# Side chains at the interface of a minibinder and 8-oxo-dGTP diphosphatase

The target, 8-oxo-dGTP diphosphatase from Bacillales: MQRVTNCILKHQNHILLLQKPSKGWYAMPGGKMEQGENIKESVIREFKEETGLYLMEPKLRGVFTMVKKEQYSLEKEWMMYTFFCDCFEGELLEQSKEGKLKWIPVEEVSNLPTAPSDKFIHQHLLHRQAILYGTFEYGADYQLTDYRFN

The starting minibinder, 91 residues long: GPTINDAIIVTQRKIAKQEKIVKEKKEKHKGNKTKDNKADDAAGEQDLRELQAILAKAQALAAQGGTPADLDEIDDLLLLVAIKYFFGDKV

The predicted pose of the binder on its target:
Amino acid sequence: MQRVTNCILKHQNHILLLQKPSKGWYAMPGGKMEQGENIKESVIREFKEETGLYLMEPKLRGVFTMVKKEQYSLEKEWMMYTFFCDCFEGELLEQSKEGKLKWIPVEEVSNLPTAPSDKFIHQHLLHRQAILYGTFEYGADYQLTDYRFN
Amino acid sequence: GPTINDAIIVTQRKIAKQEKIVKEKKEKHKGNKTKDNKADDAAGEQDLRELQAILAKAQALAAQGGTPADLDEIDDLLLLVAIKYFFGDKV
Repeated sequence: MQRVTNCILKHQNHILLLQKPSKGWYAMPGGKMEQGENIKESVIREFKEETGLYLMEPKLRGVFTMVKKEQYSLEKEWMMYTFFCDCFEGELLEQSKEGKLKWIPVEEVSNLPTAPSDKFIHQHLLHRQAILYGTFEYGADYQLTDYRFN
Repeated sequence: GPTINDAIIVTQRKIAKQEKIVKEKKEKHKGNKTKDNKADDAAGEQDLRELQAILAKAQALAAQGGTPADLDEIDDLLLLVAIKYFFGDKV
């Protein structure tokens, strides 16, 4: 099973997002968890690799079961652990291999092109400190077909 | 139930869709090859190459019998492509 960690980093009423080159979609910096890492180690490593910034005390704020269907097969799943952080060290990379790094004003985030599930994740993480538990289900054509929270 | 031949067909469809995207973007960027547009074209071409590699592996596995474990392996590779290029997490 794949496991992914990512983070919203908030600074001066902006959040740091990565604009992917192919579709122009914005994503929270993050990536695949390596064998033997815990989720906090993973998000700190992945965030630094993609942005150059070292997260200081990131907090777990989302635990998501992500589900993707193919037309012919059973569902495939991955776990996504989403963190919040507001303190960092280091200097932002001028260029990321994964796309363009941008500081986005918090009030503009809801209007950005993102994966549909990110709309719910951004809304929760920017306004609430409790951990959100959720399941997001995507169909073969990447449409969000169902979701539920606890 | 589903077989590796089903995965081959779906991977071929994904390749066809990606080829169209790459062609349309190259035409849109014709005469405007900024650094950003070149990076965008390169990313689309990388996604296409990854899909083509998955297809080649699926065809090789099919030639050797195409077990249910082989299908599961191809489905995992297709999932990594989705995670990277649709959901934006590095893999």

The site stretched from a strand-and-loop segment of the target, around Tyr72, Lys76 and Trp78, past an aromatic patch formed by Trp25, Tyr138 and Tyr142, to Gly30 and the acidic Glu46 and Glu49. The binder laid helix 3 across this surface, with its C-terminal tail near the acidic residues and helices 1 and 2 touching the margins.

Every structure and binding outcome here was predicted by computation, and none was measured in an experiment. Each round mutated the parent sequence, meaning the best design up to that point, and was compared with it.

## Helix 2 and the nonpolar face of helix 3

Round 1 introduced K35H, and predicted binding to the target stayed about level. Lys35, on binder helix 2, had only grazed the target's Gln95, and histidine formed no lasting contact. There was probably little interaction to lose at this position, and the parent sequence was kept.

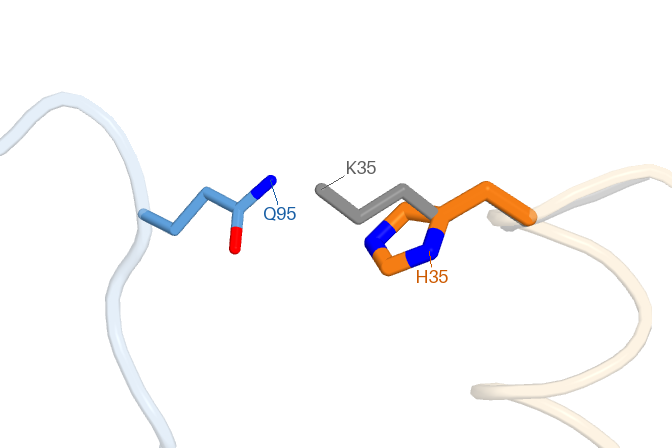
K35H beside the target's Gln95, with the old side chain in gray, the new one in orange and target residues in blue. These views use one predicted model apiece and draw its polar contacts as dashes; the text goes by what most predictions agree on, which may be fewer bonds.

With I83V in round 2, the modelled hold of the binder on the target loosened greatly. Ile83, on binder helix 3, had rested against the target's Gln2 and Trp78, whereas valine reached only Trp78. Nearby, binder Phe86 lost the target's Trp25, and binder Phe87 lost Trp78 and Tyr138. Valine is just one carbon smaller than isoleucine, so the result suggested a close fit on which neighboring packing depended.

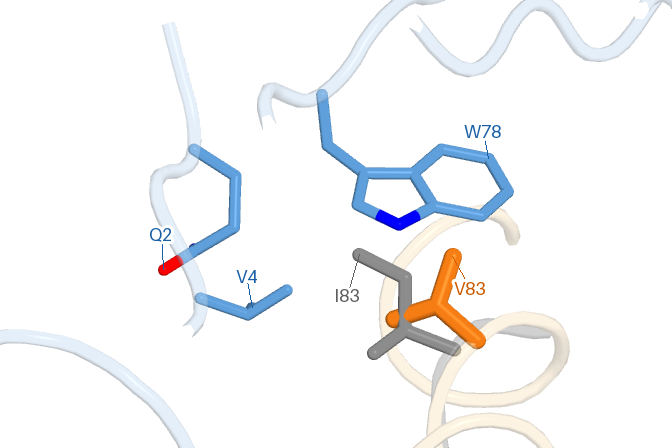
I83V with the target's Gln2, Val4 and Trp78.

The bottom line on D40M/L79N, in round 3, was much poorer predicted binding. On binder helix 2, Met40 lay against the target's Pro21, as aspartate had. On helix 3, Asn79 kept leucine's contact with the target's Lys76 but traded packing against Trp78 for a hydrogen bond to the Glu77 backbone, and the binder shifted on the target. Losing nonpolar contact with Trp78 was a plausible cost, although neither mutation was tested alone.

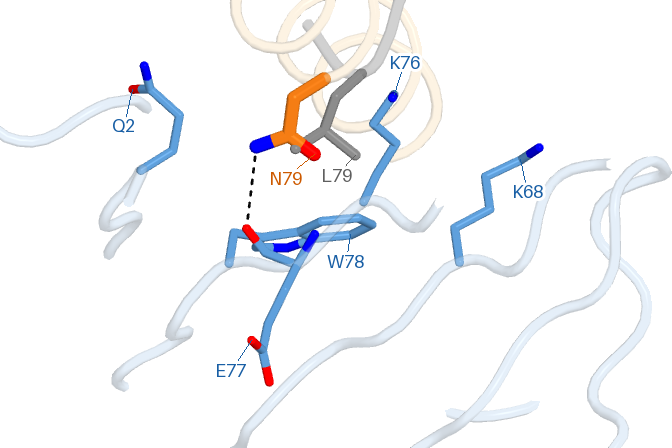
L79N with the target's Lys76, Glu77, Trp78 and their neighbors.

Round 4 tested F87M, which according to the model probably lowered affinity. The ring of binder Phe87 had sat among the target's Trp78, Ala115, Tyr138 and Tyr142. Methionine lay against the target's Val4 and Gly31 instead, with its backbone hydrogen-bonded to Lys20, while binder Asp89 lost its contacts with the target's Val4 and Asn6. A flexible nonpolar chain apparently could not stand in for a flat ring in these aromatic surroundings.

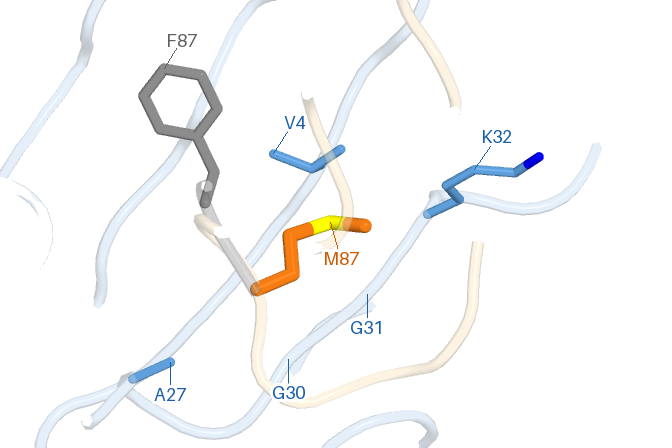
F87M with the target's Val4, Ala27, Gly30, Gly31 and Lys32, the old binder laid onto the new pose.

## The tail and the end of helix 3

In round 5, the K90L variant was predicted to be a worse binder than the parent sequence. Lys90, in the binder's tail, had formed salt bridges with the target's Glu46 and Glu49 and backbone hydrogen bonds with Gly30 and Lys32. Leucine merely brushed the target's Gly31 and Lys32. Despite the target's nearby Arg45, a positive side chain seemed to suit this acidic patch, and it may also have held the tail's backbone in place.

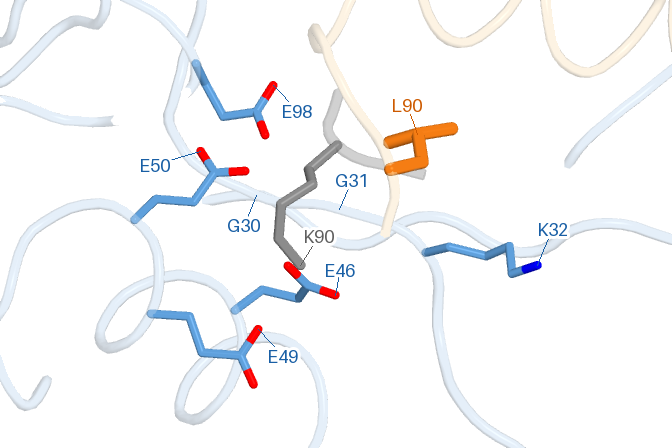
K90L with the target's Gly30, Gly31, Lys32, Glu46, Glu49, Glu50 and Glu98.

Given I83Q in round 6, predicted binding dropped. Binder Gln83 still touched the target's Trp78 and hydrogen-bonded to Gln2, where isoleucine had simply packed. As with valine, however, binder Phe86 lost the target's Trp25 and binder Phe87 lost Trp78. Both a smaller and a more polar residue had now fallen short, suggesting that isoleucine's particular nonpolar shape helped seat this end of the helix.

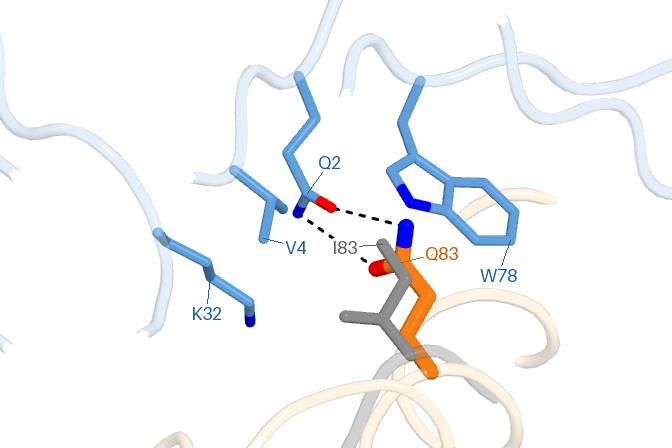
I83Q with the target's Gln2, Val4, Lys32 and Trp78.

With D40I/F86I in round 7, the binder's computed hold was essentially unchanged. Binder Ile40 only skimmed the target's Pro21, on which aspartate had rested. Binder Ile86 kept the target's Tyr138 and Tyr142 but gave up phenylalanine's contacts with Trp25 and Pro116. New packing of binder Leu79 and Ala82 against the target's Lys68 may have compensated, but the pair could not show that either mutation was neutral alone. The starting design remained the parent sequence.

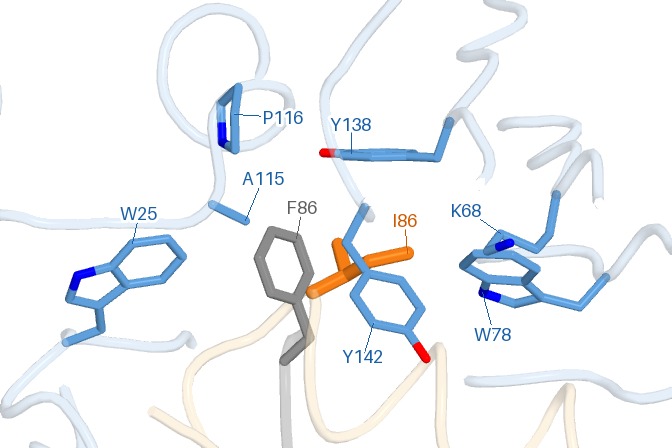
F86I with target residues including Trp25, Pro116, Tyr138 and Tyr142.

For D89L, in round 8, the verdict was improved predicted binding. Asp89, in the binder's tail, had touched the target's Val4 and hydrogen-bonded to Asn6. Leucine gave up that bond and packed against the target's Val4, Asn6 and Gly30. Taking a charged group out of water is costly, so a nonpolar side chain probably suited this surface better. The D89L variant became the parent sequence.

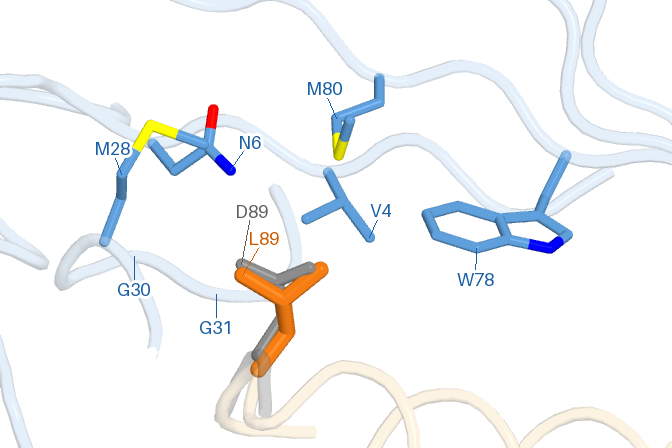
D89L with target residues including Val4, Asn6, Gly30 and Trp78.

## Helix 2, the strand edge and the aromatic patch

Round 9 combined G44N/D75E, which per the model probably boosted affinity. Position 44, on binder helix 2, made only faint contact with the target's Ser22 before and after. On helix 3, Asp75 had touched the target's Ser73 and Leu74 and hydrogen-bonded to the Leu74 backbone. The longer glutamate lay against the target's Leu74 and Lys76 and bonded to the backbone of the target's own Glu75. Extra reach may have helped, but the gain could be assigned only to the pair, and both mutations were carried forward.

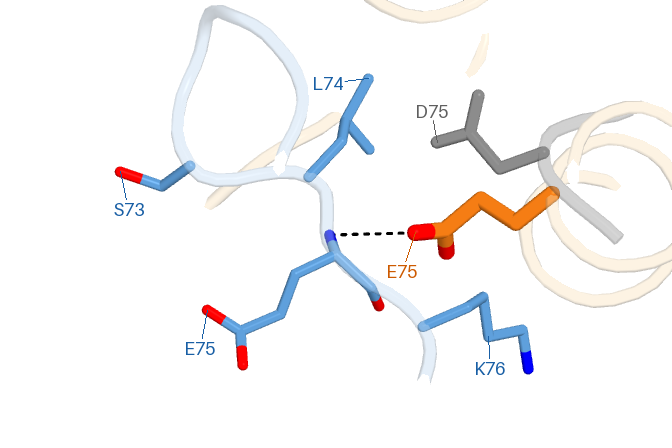
The binder's D75E with the target's Ser73, Leu74, Glu75 and Lys76.

The F86H variant of round 10 was modelled as a worse binder than the parent sequence. Binder Phe86 had spanned the target's Trp25, Pro116, Tyr138 and Tyr142. Histidine retained only Tyr142 from that group and added a hydrogen bond to the target's Lys23. The new bond apparently did not repay the packing lost with a smaller, more polar ring.

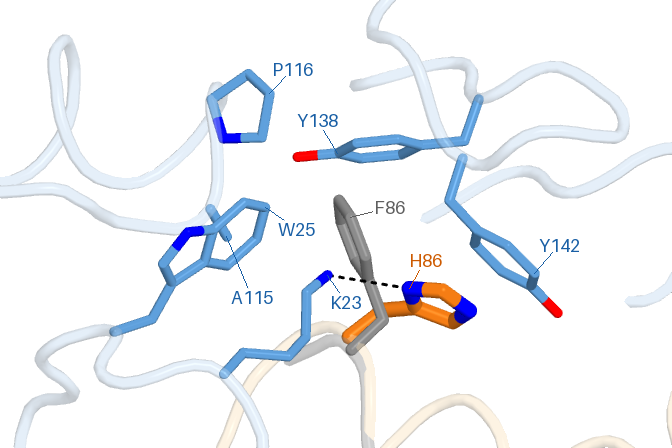
F86H with the target's Lys23, Trp25, Ala115, Pro116, Tyr138 and Tyr142.

Given D47E in round 11, predicted binding rose. Neither aspartate nor glutamate at this position on binder helix 2 touched the target consistently. Elsewhere, the backbone of binder Phe86 gained a hydrogen bond to the target's Trp25, and binder Ala43 lost the target's Ser22. The contacts did not clearly explain the improvement, but D47E joined the parent sequence.

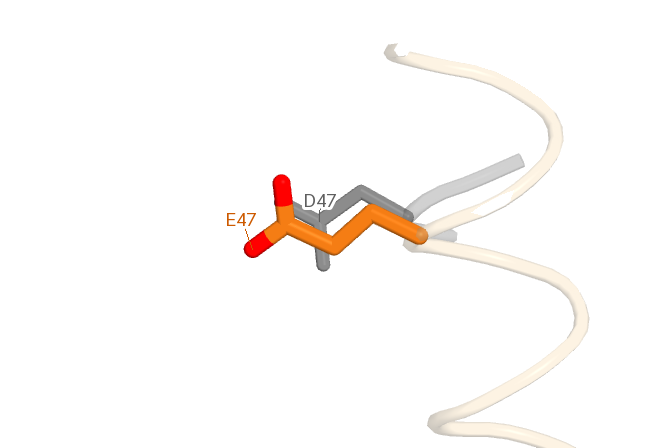
D47E, with no target residue close enough to be drawn.

With F86W in round 12, the expected hold on the target stayed much the same. Binder Trp86 kept packing against the target's Trp25 and Tyr142 and added Lys23, but lost Ala115, Pro116, Tyr138 and the backbone hydrogen bond. Binder Glu47 gained a salt bridge to the target's Lys23, and binder Lys14 a hydrogen bond to Tyr142. Gains and losses seemed to balance, and phenylalanine was retained.

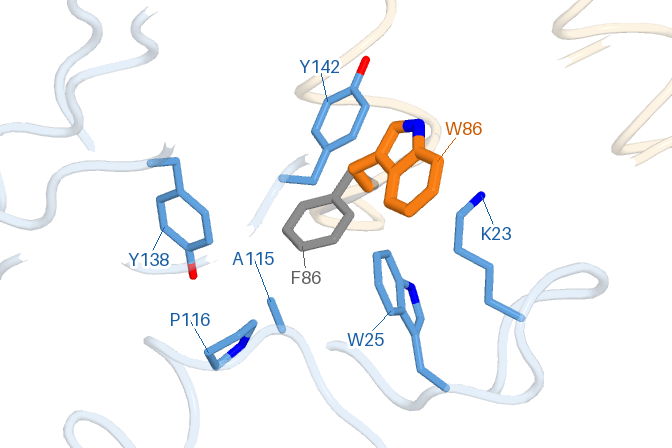
F86W with the target's Lys23, Trp25, Ala115, Pro116, Tyr138 and Tyr142.

The result for E75Y, in round 13, was poorer predicted binding. Binder Tyr75 still lay against the target's Leu74 and Lys76, but it lacked glutamate's hydrogen bond to the target backbone. Binder Val10 and Leu71 also lost touch with the target's Leu74. The bulky ring may have disturbed this neighboring packing while supplying no equivalent polar contact.

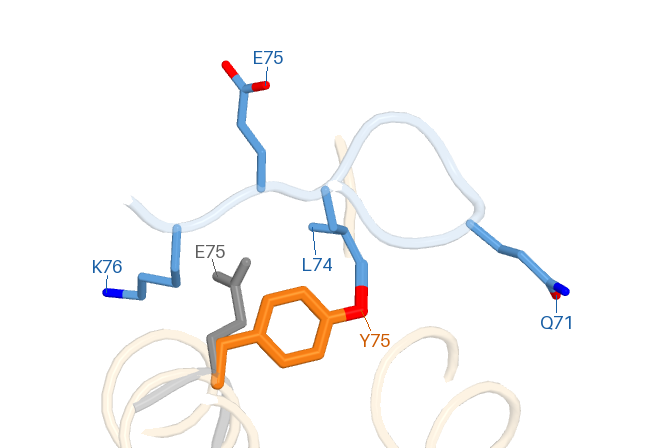
The binder's E75Y with the target's Gln71, Leu74, Glu75 and Lys76.

Round 14 introduced A39L, which in the model probably left affinity unaltered. On binder helix 2, alanine and leucine alike made only glancing contact with the target's Pro21. The added nonpolar bulk apparently found no surface to cover, and the mutation was not kept.

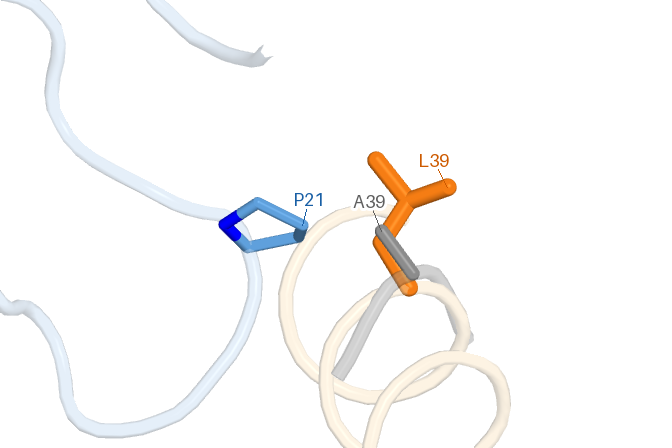
A39L beside the target's Pro21.

In round 15, the F86L variant was computed to bind less well than the parent sequence. Binder Leu86 kept the target's Trp25, Tyr138 and Tyr142 but lost Ala115, Pro116 and the backbone hydrogen bond to Trp25. Tryptophan had lost these too, though perhaps with better compensation. An aromatic ring could not be called essential, since isoleucine had been tolerated alongside D40I in an earlier parent sequence. The cost of replacing Phe86 seemed to depend on what the rest of the interface regained.

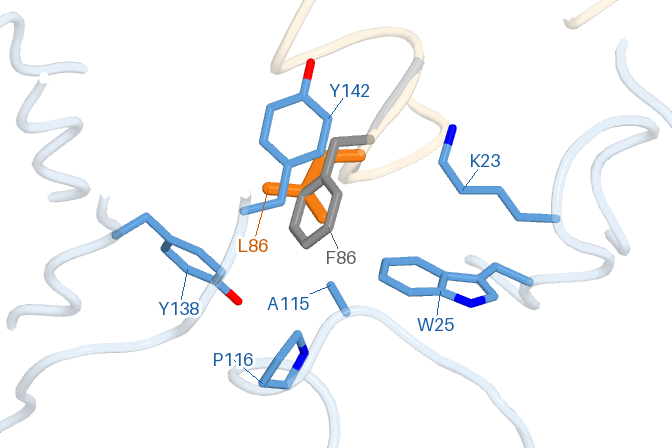
F86L with the target's Lys23, Trp25, Ala115, Pro116, Tyr138 and Tyr142.

## Around the target's Leu74 and Lys100

Given P2K in round 16, predicted binding stayed roughly level. Proline and lysine at this position near the binder's N-terminus both touched the target's Leu74, although binder Val10 lost its packing on Leu74 and binder Arg13 its packing on Gln71. The hydrocarbon stem of lysine may have served as well as the proline ring. The parent sequence kept Pro2.

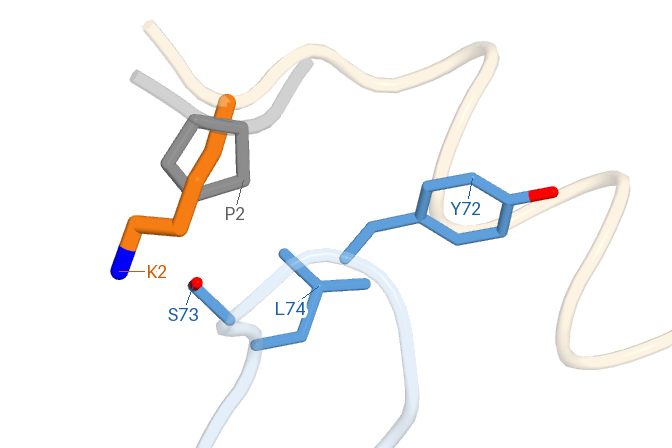
P2K with the target's Tyr72, Ser73 and Leu74.

With D36Y/E75W in round 17, the binder's predicted hold loosened sharply. In the parent sequence, binder Asp36 had formed a salt bridge with the target's Lys100, and binder Glu75 had hydrogen-bonded to the target backbone. The variant could not be placed reliably on the target, so its contacts were unknown. Exchanging both acids for large rings may have removed these polar anchors, but neither mutation could be blamed alone.

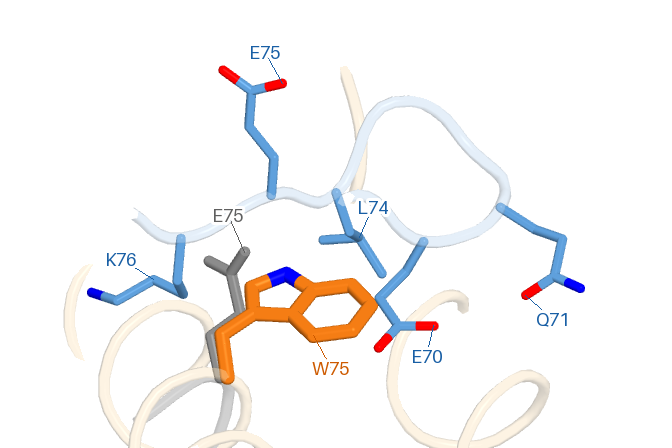
The binder's E75W with the target's Glu70, Gln71, Leu74, Glu75 and Lys76, the variant laid onto the earlier design's pose.

## The interface as a whole

The best design overall came from round 11. It carried G44N/D47E/D75E/D89L and was predicted to bind far better than the starting design, with a confidently modelled interface.

Its sequence: GPTINDAIIVTQRKIAKQEKIVKEKKEKHKGNKTKDNKADDAANEQELRELQAILAKAQALAAQGGTPADLDEIEDLLLLVAIKYFFGLKV

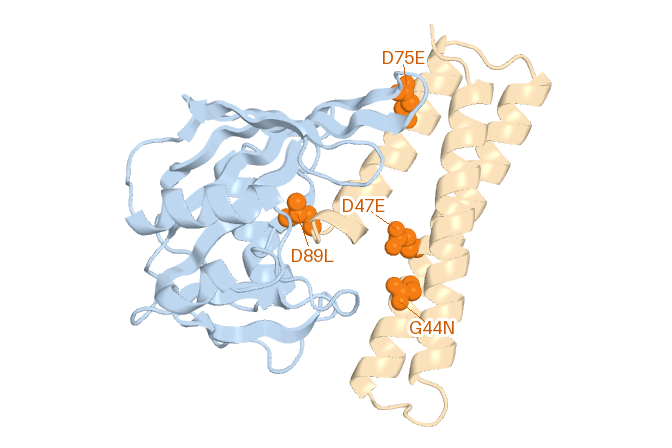
The whole final complex, with the target in pale blue, the binder in pale orange and the side chains that differ from the start as orange spheres.

The predictions favored an interface carried by binder helix 3 and the tail. At its center they preferred isoleucine at position 83 against the target's Trp78, phenylalanine at 87 against Trp78 and Tyr138, and leucine at 89 against Val4, Asn6 and Gly30. At binder position 86, phenylalanine or tryptophan suited the target's Trp25 and Tyr142. Binder Leu79 also met the target's Trp78, although it was only ever mutated as part of a pair.

Around this nonpolar center, the predictions favored lysine at binder position 90, facing the target's Glu49, and glutamate at 75, reaching the target's strand backbone. They also favored binder Glu47, for no clear structural reason, while the contribution of binder Asn44 remained unresolved. Binder positions 2, 35 and 39 were indifferent to the mutations tried.

On the binder, the predictions argued against a smaller or polar residue at 83, histidine or leucine at 86, methionine at 87, a bulky aromatic at 75, and trading the positive charge at 90 for a nonpolar side chain.